An aspartate sat among the hydrophobic side chains of this binding site, a negative charge on a strand with leucines and an isoleucine close by. It belonged to the target, a peptidase S24/S26A/S26B/S26C domain-containing protein from Pseudoalteromonas, and the binder was a nanobody.

Target sequence: MLDSNFNKADLYLDLPHGVSGLIEKNKNATFYGIASGRSMEGVGIFDGDLLMIDRSLSVEPGDVIVAVLNGQYVCKIADLKNNLLLSASDEYGPYKLKEGDEFTLEGVVSSSVRMHRGNIKDTI

Starting nanobody: QVQLVETGGGLVQAGGSLRLSCAASGNTSRINYMGWYRQAPGKQRELVAAINRGGKAVYADSVQGRFTISRDNAKNAVYLQMNSLTPEDTAVYFCNAYALSTGSRLGLEEYWGQGTQVTVSS

Modelled complex:
């Protein structure tokens, strides 16, 4: 049995600009959305989560992005050099972008916020 | 950390078959996707096939119907069955994995094997 679960001195962080200072570093390039569905649960994004979408970031393989694909908003893991969009769920397979697809990158998801009490839409 | 080791490459005559294997070791519980890429001399690396934990796969157009990717989650291994090979399939074949980041980055981290040579003679 462990003597203690806590080393409290090493666990506390000073956030001089609050939580918004951590997640809104590029305010003029940051947009917000609400995640929908279950396809990204494997990277810790659940239905109803707030997404911070930073348009100033270059997409790298493995980034979570928001894009418009054939008129629909999608949240996927990007491998754009290979025209590949991945999901983080066993139920949803990889998607290969093909000739004729309309694809517009909206930005990189730089962070997400999950409210464990309440609903983000109700508090906005 | 994830290490990937490819086996099964070699020399084969056109029309022949090969089966590539890739074994993952290390922190393998975080692997979401595995796949195969290839690079011919003087060309960029290109996707051959990718597969998720649920067995759902995607293929490059040039290999559709000839190549089959499969995955054994218990062994942390991915396989590529290559049939009806042509000289244009000659390349170094790389195993790839996307795994959950252990750092602060949201998304997946990319891991690569060292590659195995496939040579298809006419």
């Amino acid at each position: 049995m462990l003597d203690s679960n806590f080393n409290k001195a090493d666990l506390y962080l000073d956030l001089p600009h609050g939580v918004s200072g951590l997640i809104e570093k590029n305010k003029n390039a940051t947009f917000y959305g609400i995640a929908s569905g279950r396809s990204m649960e494997g990277v810790g994004i659940f239905d109803g989560d707030l997404l911070m979408i930073d348009r100033s970031l270059s997409v790298e393989p493995g980034d979570v992005i928001v894009a418009v694909l054939n008129g629909q908003y999608v949240c996927k893991i990007a491998d754009l050099k290979n025209n590949l969009l991945l999901s983080a769920s066993d139920e949803y397979g990889p998607y290969k972008l093909k000739e004729g697809d309309e694809f517009t990158l909206e930005g990189v998801v730089s962070s997400s916020v999950r409210m464990h009490r309440g609903n983000i839409k109700d508090t906005i | 950390q994830v290490q990937l080791v490819e086996t099964g490459g070699g020399l084969v005559q056109a029309g022949g078959s090969l089966r590539l294997s890739c074994a993952a070791s290390g922190n393998t519980s975080r692997i979401n996707y595995m796949g195969w890429y290839r690079q011919a001399p003087g060309k960029q690396r290109e996707l051959v096939a990718a597969i998720n934990r649920g067995g759902k796969a995607v293929y490059a157009d040039s290999v559709q119907g000839r190549f089959t990717i499969s995955r054994d989650n218990a062994k942390n291994a991915v396989y590529l069955q290559m049939n009806s090979l042509t000289p244009e399939d000659t390349a170094v074949y790389f195993c790839n994995a996307y795994a959950l980041s252990t750092g602060s980055r949201l998304g997946l981290e990319e891991y690569w094997g060292q590659g195995t040579q496939v040579t298809v003679s006419s």

Every structure and outcome here was computed, with binding judged from models of the complex rather than measured. Residues are numbered sequentially along each chain, not by an antibody scheme.

The nanobody's CDR3 met that aspartate, target Asp79, while CDR2 lay along the target loop from Ser87 to Lys96. Each design carried swaps in the nanobody and was compared with the template, the best sequence up to that point.

## Positions 52 and 59

The first design put histidine in place of Asn52, which hydrogen-bonded to the backbone of target Asp90 and Tyr92, and threonine in place of Tyr59, which grazed target Lys96. This sequence was predicted to bind more loosely. His52 rested on Asp90 without either bond, Thr59 made no steady contact, and nanobody Asp61 lost its salt bridge to Lys96. A ring may have been a poor substitute for the small amide.

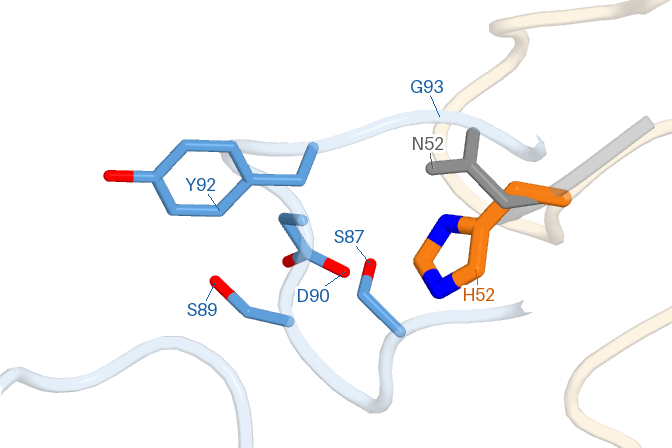
Histidine in place of Asn52 near target Asp90 and Tyr92, with the old side chain gray, the new one orange and target residues blue. Only one of the repeated predictions is pictured each time, with dashes for its possible hydrogen bonds; some don't hold up in repeat predictions, and the text doesn't count them.

## Positions 32 and 108

Glutamine went in place of Asn32, which brushed target Ala88, and phenylalanine in place of Leu108, which packed against target Val43 and Ile77. The predicted interface was better, and this design became the template. Phe108 kept those contacts and a backbone hydrogen bond to target Gly62, and also reached Leu86 and Ala88. Since Gln32 had no steady partner, fuller hydrophobic packing was the likelier cause, though it was not tested alone.

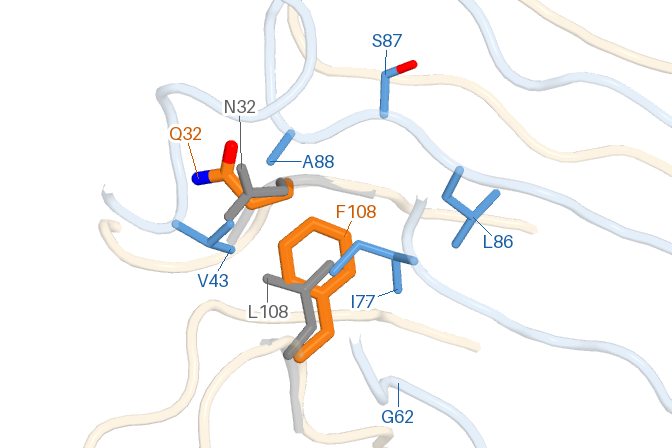
Phenylalanine in place of Leu108 and glutamine in place of Asn32, with target Val43, Ile77, Leu86 and Ala88.

## Positions 52 and 59 again

Next came tyrosine in place of Asn52, now bonded to the backbone of target Ser89, Asp90 and Tyr92, and tryptophan in place of Tyr59, at the edge of target Lys96. The variant was a weaker binder in the model. Tyr52 lay against the loop but kept only the Ser89 bond, while Trp59 stayed peripheral. Added packing apparently did not repay the lost bonds.

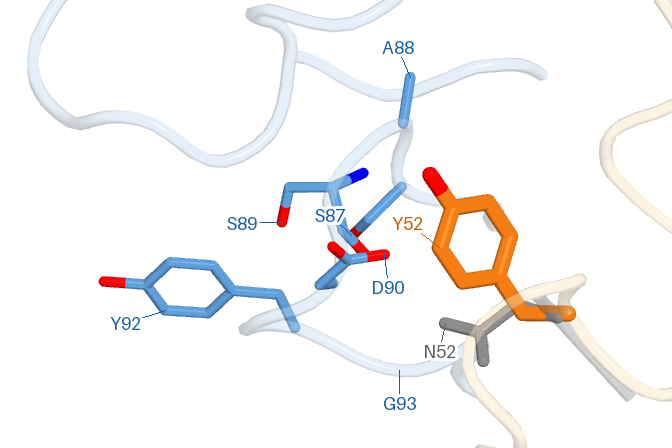
Tyrosine in place of Asn52 beside target Ser89, Asp90 and Tyr92.

## Positions 56, 101 and 106

Isoleucine went in place of Lys56, which lay on target Glu91 and Gly93. Glycine went in place of both Ser101, which had no steady contact, and Leu106, which packed against target Val43, Val64 and Val109. Predicted affinity turned out higher, and all three swaps were carried forward. Ile56 kept lysine's partners, and neither glycine held the target. The contacts did not explain the gain.

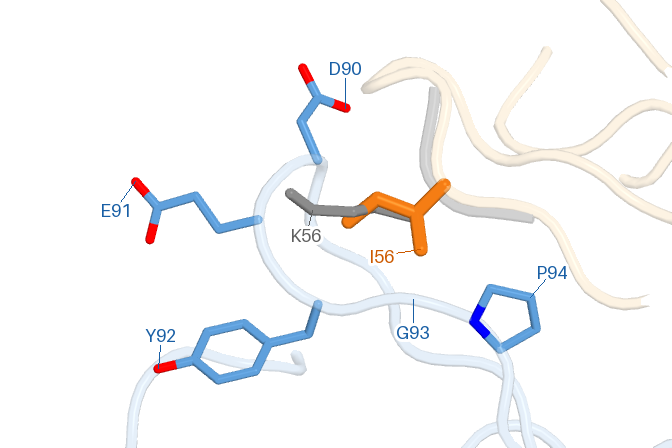
Isoleucine in place of Lys56 over target Glu91 and Gly93.

## Positions 33 and 105

Methionine was tried in place of Tyr33, which packed on target Leu86, Ser87 and Pro94 and bonded to the Ser87 backbone. Glutamine went in place of Arg105, which bonded to the backbone of target Pro61 and formed a salt bridge with Asp63. The sequence was expected to bind more loosely. Met33 retained only Leu86 and Pro94, and Gln105 lost hold of the target. Either loss of polar contacts could have mattered.

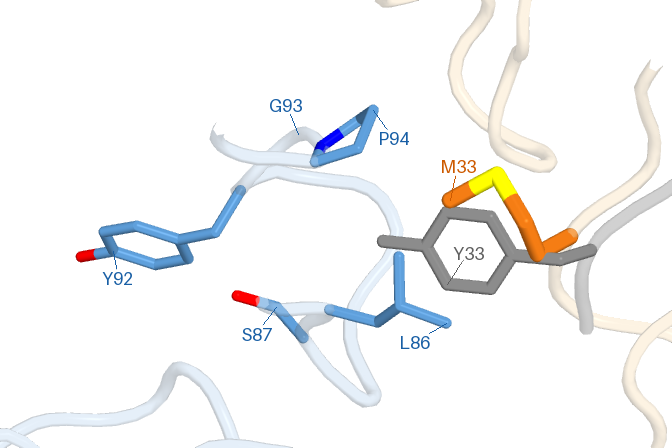
Methionine in place of Tyr33 near target Leu86, Ser87 and Pro94.

## Positions 54 and 59

This design had tyrosine in place of Gly54 and histidine in place of Tyr59, residues that just reached target Asp90 and Lys96 respectively. Its modelled interface was far worse than the template's. Tyr54 pressed on Asp90, His59 remained marginal, and nanobody Asn52 lost its bond to target Ser89. Glycine allows tight turns and close approaches, so a ring here may have disturbed the fit of CDR2.

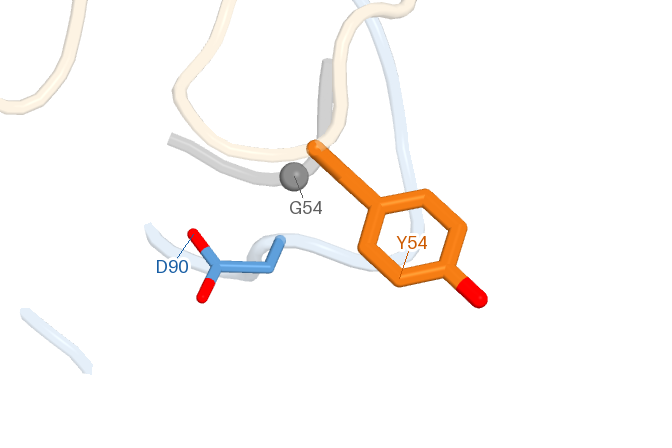
Tyrosine in place of Gly54 next to target Asp90.

## Positions 50, 105 and 107

Proline went in place of Ala50, which grazed target Pro94, and tyrosine in place of Arg105, the partner of target Pro61 and Asp63. Asparagine went in place of Gly107, which skimmed target Val43, Gly62, Val64 and Ile77. The variant was computed to be a roughly equivalent binder, so the template stayed. Tyr105 had no steady contact and Asn107 only brushed Gly62, but Pro50 packed on target Leu84 and Pro94, and nanobody Gln32 bonded to target Ser89 and Asp90. Gains and losses may have cancelled.

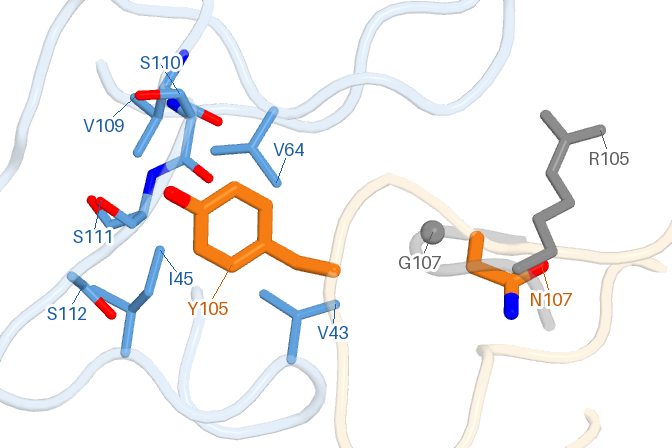
Tyrosine in place of Arg105 and asparagine in place of Gly107, with the old binder laid onto the new pose near target Val43, Ile45 and Val64.

## Positions 98 and 107

Methionine was put in place of Tyr98, which hydrogen-bonded to target Asp79 and packed on it and Leu86. It came with asparagine in place of the lightly touching Gly107. Predicted affinity was about unchanged. Met98 kept only Leu86, while Asn107 packed on target Val64. Either tyrosine's bond was worth little or new packing made up for it.

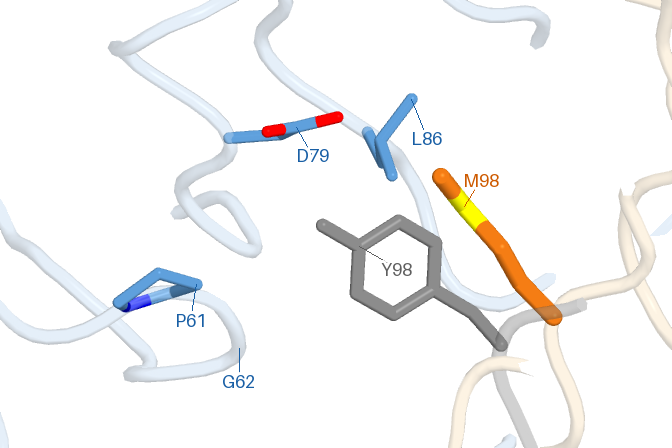
Methionine in place of Tyr98 near target Asp79 and Leu86.

## Positions 52 and 53

Valine went in place of Asn52, with its bonds to the target loop, and asparagine in place of Arg53, which skirted target Asp90. The sequence was predicted to bind far more loosely. Both new residues made only faint contact. Valine's side chain cannot hydrogen-bond, which probably mattered, although removing a positive charge near Asp90 may have added to the cost.

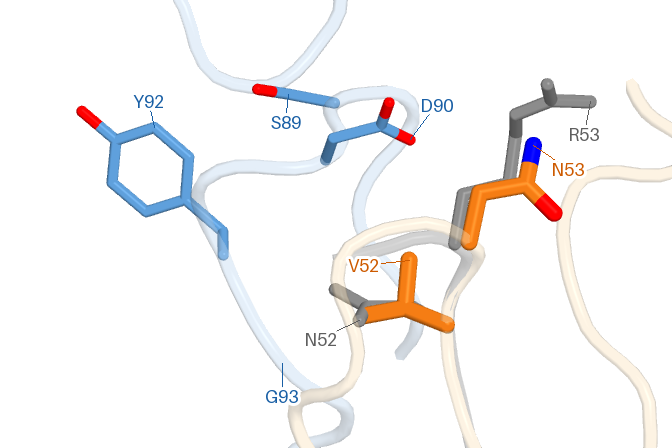
Valine in place of Asn52 and asparagine in place of Arg53, beside target Ser89, Asp90 and Tyr92.

## Positions 50 and 105

Here valine stood in place of Ala50, near target Pro94, and tyrosine in place of Arg105, which held target Pro61 and Asp63. The computed interface about equalled the template's, which was retained. Val50 packed on target Leu84 and Pro94, Tyr105 merely brushed Pro61, and nanobody Gln32 again bonded to the target loop. The arginine's salt bridge seemed replaceable, at least with gains elsewhere.

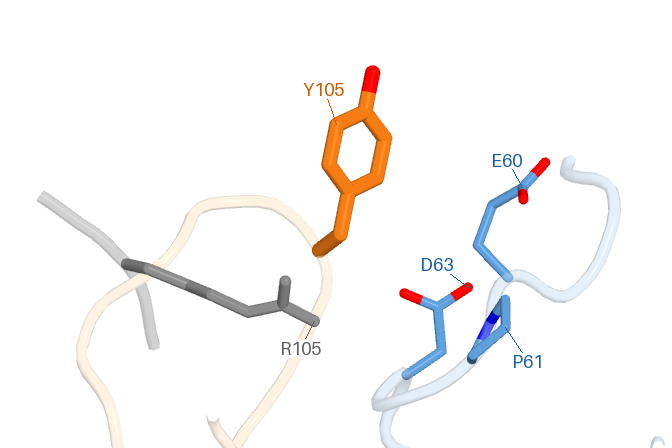
Tyrosine in place of Arg105, with the old binder laid onto the new pose near target Glu60, Pro61 and Asp63.

## Position 98

A single swap put lysine in place of Tyr98, the neighbor of target Asp79 and Leu86. This variant was a stronger predicted binder and became the template. Lys98 formed a salt bridge with Asp79 and still packed on Leu86, so its charged tip and hydrocarbon stem appeared to suit this mixed surface. Elsewhere, nanobody Arg30 and Gln32 gained bonds to the target backbone, while nanobody Tyr37 let go of Asp79 and Arg105 lost its polar contacts.

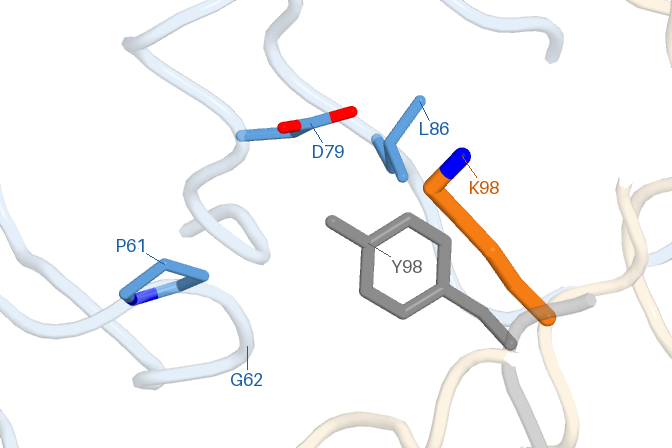
Lysine in place of Tyr98 by target Asp79 and Leu86.

## Position 98 again

Glycine then went in place of Lys98, which bridged to target Asp79 and lay on Leu86. Modelled affinity turned out far lower. Gly98 made no steady contact, and nanobody Leu100 and Phe108 lost some packing too. The lysine probably both bound the target and supported the rest of CDR3.

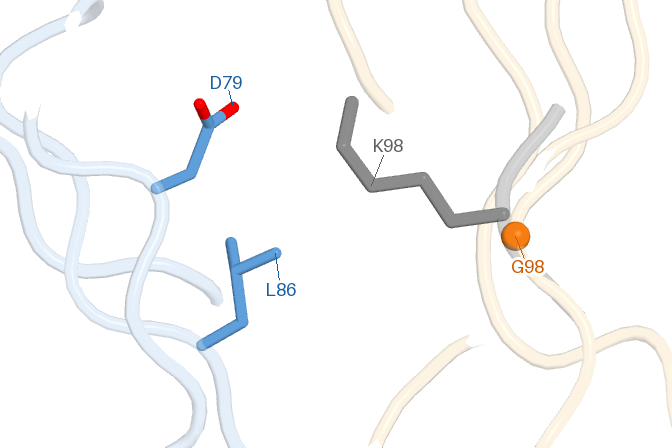
Glycine in place of Lys98, with target Asp79 and Leu86.

## Positions 54 and 59 with tyrosine and arginine

Tyrosine in place of Gly54, close to target Asp90, was paired with arginine in place of Tyr59, close to target Lys96. The sequence was expected to bind much more loosely. Tyr54 leaned on Asp90 and Arg59 stayed marginal. Nanobody Gln32, Tyr33 and Asn52 each lost a contact with the target loop, suggesting that the ring crowded it.

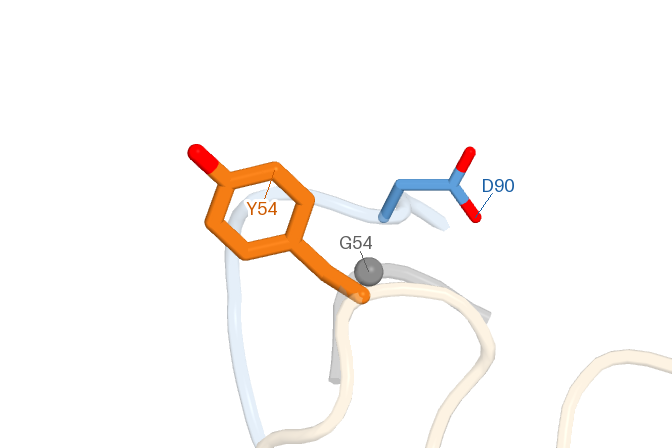
Tyrosine in place of Gly54 against target Asp90.

## Positions 54 and 59 with phenylalanine and glycine

The same two lightly touching positions received phenylalanine in place of Gly54 and glycine in place of Tyr59. The predicted interface was far worse. Phe54 lay on target Asp90 and Glu91, and nanobody Asn52 again lost its bond to target Ser89. Large drops with three different residues at 59 pointed to the ring at 54, although no design isolated it.

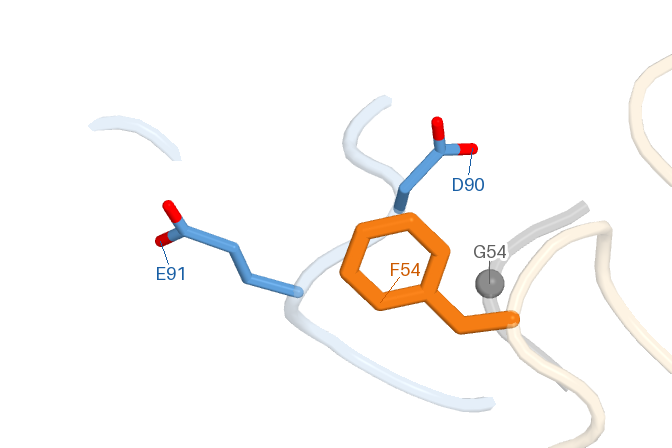
Phenylalanine in place of Gly54 beside target Asp90 and Glu91.

## Positions 56, 58 and 101

Arginine went in place of Ile56, which covered target Glu91, Tyr92 and Gly93, tyrosine in place of Val58, which sat on target Pro94, and leucine in place of the unengaged Gly101. The variant was a much weaker binder in the model. Arg56 bonded to the Glu91 backbone but left Tyr92, and Leu101 only grazed target Val43. Tyr58 traded Pro94 for a bond to target Lys96, whose salt bridge with nanobody Asp61 disappeared. The new bonds apparently fell short of what was lost.

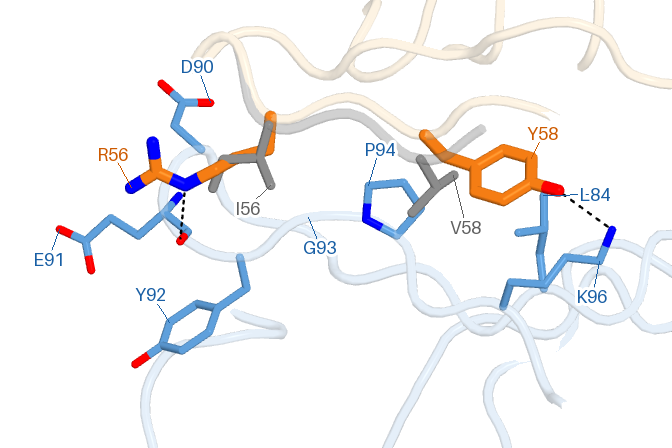
Arginine in place of Ile56 and tyrosine in place of Val58, along target Glu91, Tyr92, Pro94 and Lys96.

## Positions 33 and 108

Glutamine was placed at Tyr33, which held target Leu86, Ser87 and Pro94, with tryptophan in place of Phe108, by now packed on target Pro61, Gly62, Ile77, Asp79 and Leu86. Predicted affinity was lower. Gln33 lost Ser87, as methionine had, and Trp108 lost Leu86 and the backbone bond to Gly62. Tryptophan may have been too large, but either swap could have been responsible.

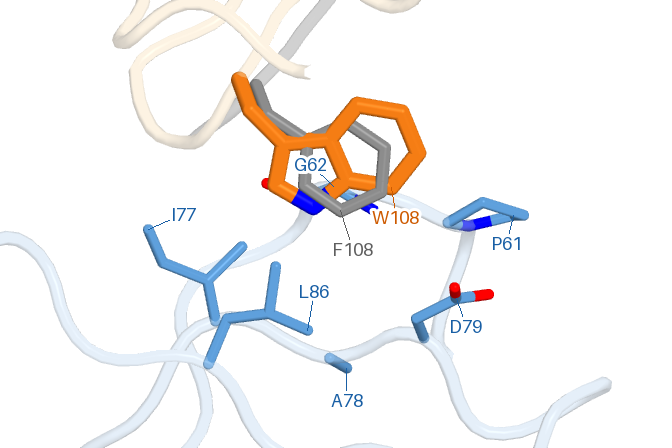
Tryptophan in place of Phe108 among target Pro61, Gly62, Ile77, Asp79 and Leu86.

## Position 58

Tyrosine in place of Val58, the residue on target Pro94, was now tried alone. The sequence was computed to bind more loosely. Tyr58 again left Pro94 for target Lys96, and nanobody Asp61 again lost its salt bridge, suggesting competition for that lysine. The drop was smaller than with the three combined swaps, so Arg56 or Leu101 had probably added a cost.

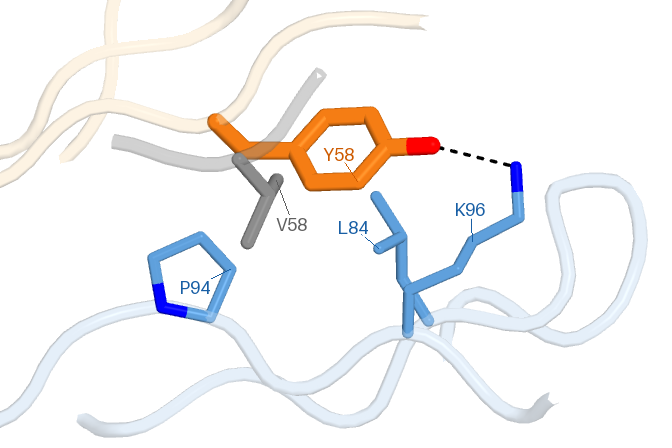
Tyrosine in place of Val58 near target Pro94 and Lys96.

## Position 32

Tyrosine went in place of Gln32, which hydrogen-bonded to target Asp90 and the Ser89 backbone. The modelled interface was about equal to the template's, and the swap was not kept. Tyr32 packed on target Gly42 and Ala88 instead, and nanobody Arg53 formed a salt bridge with Asp90, perhaps offsetting the lost bonds.

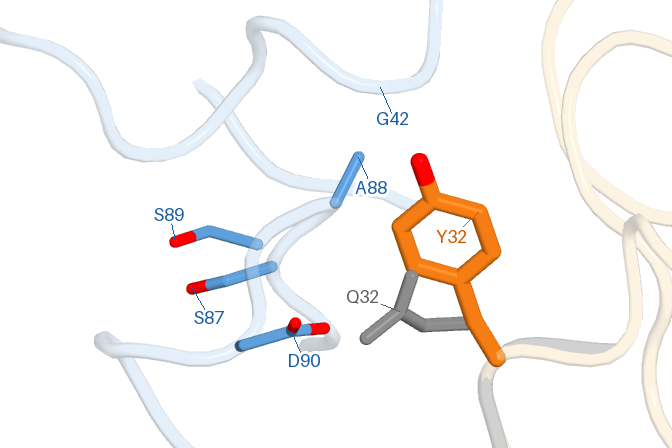
Tyrosine in place of Gln32 near target Gly42, Ala88, Ser89 and Asp90.

## What the target wanted

The best design carried Gln32, Ile56, Lys98, Gly101, Gly106 and Phe108. Its interface was modelled with confidence, and it was predicted to bind far better than the starting nanobody.

Final nanobody: QVQLVETGGGLVQAGGSLRLSCAASGNTSRIQYMGWYRQAPGKQRELVAAINRGGIAVYADSVQGRFTISRDNAKNAVYLQMNSLTPEDTAVYFCNAKALGTGSRGGFEEYWGQGTQVTVSS

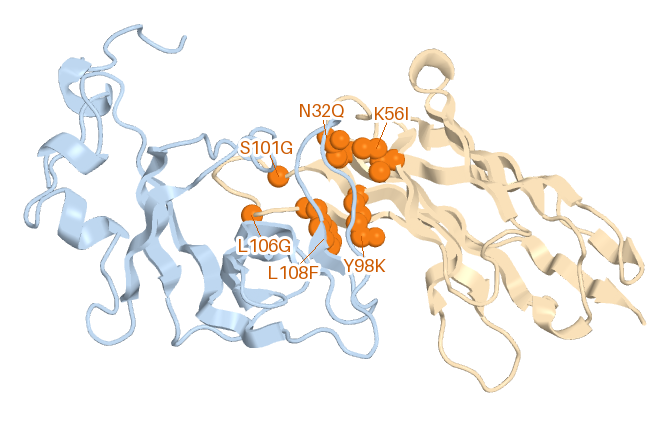
The final complex, with the target pale blue, the nanobody pale orange and side chains that differ from the start as orange spheres.

In CDR3, the predictions favored lysine at 98, long enough to lie on target Leu86 and charged to meet Asp79. They also favored phenylalanine at 108, covering target Ile77 and Leu86 while its backbone bonded to Gly62, though that swap was never isolated.

Along the target loop, they favored side chains that bond to exposed backbone, namely Asn52 and Tyr33, with compact hydrophobic residues at 56 and 58 and nanobody Asp61 free to pair with target Lys96. Position 32 accepted either glutamine or tyrosine, and 50, 105 and 107 tolerated some change in combination.

The predictions argued against emptying position 98, replacing Asn52 or Tyr33, and putting an aromatic ring at 54 or 58. Every design that altered Tyr59 also fared worse, but always alongside a swap at 52 or 54, so its own role remained unresolved.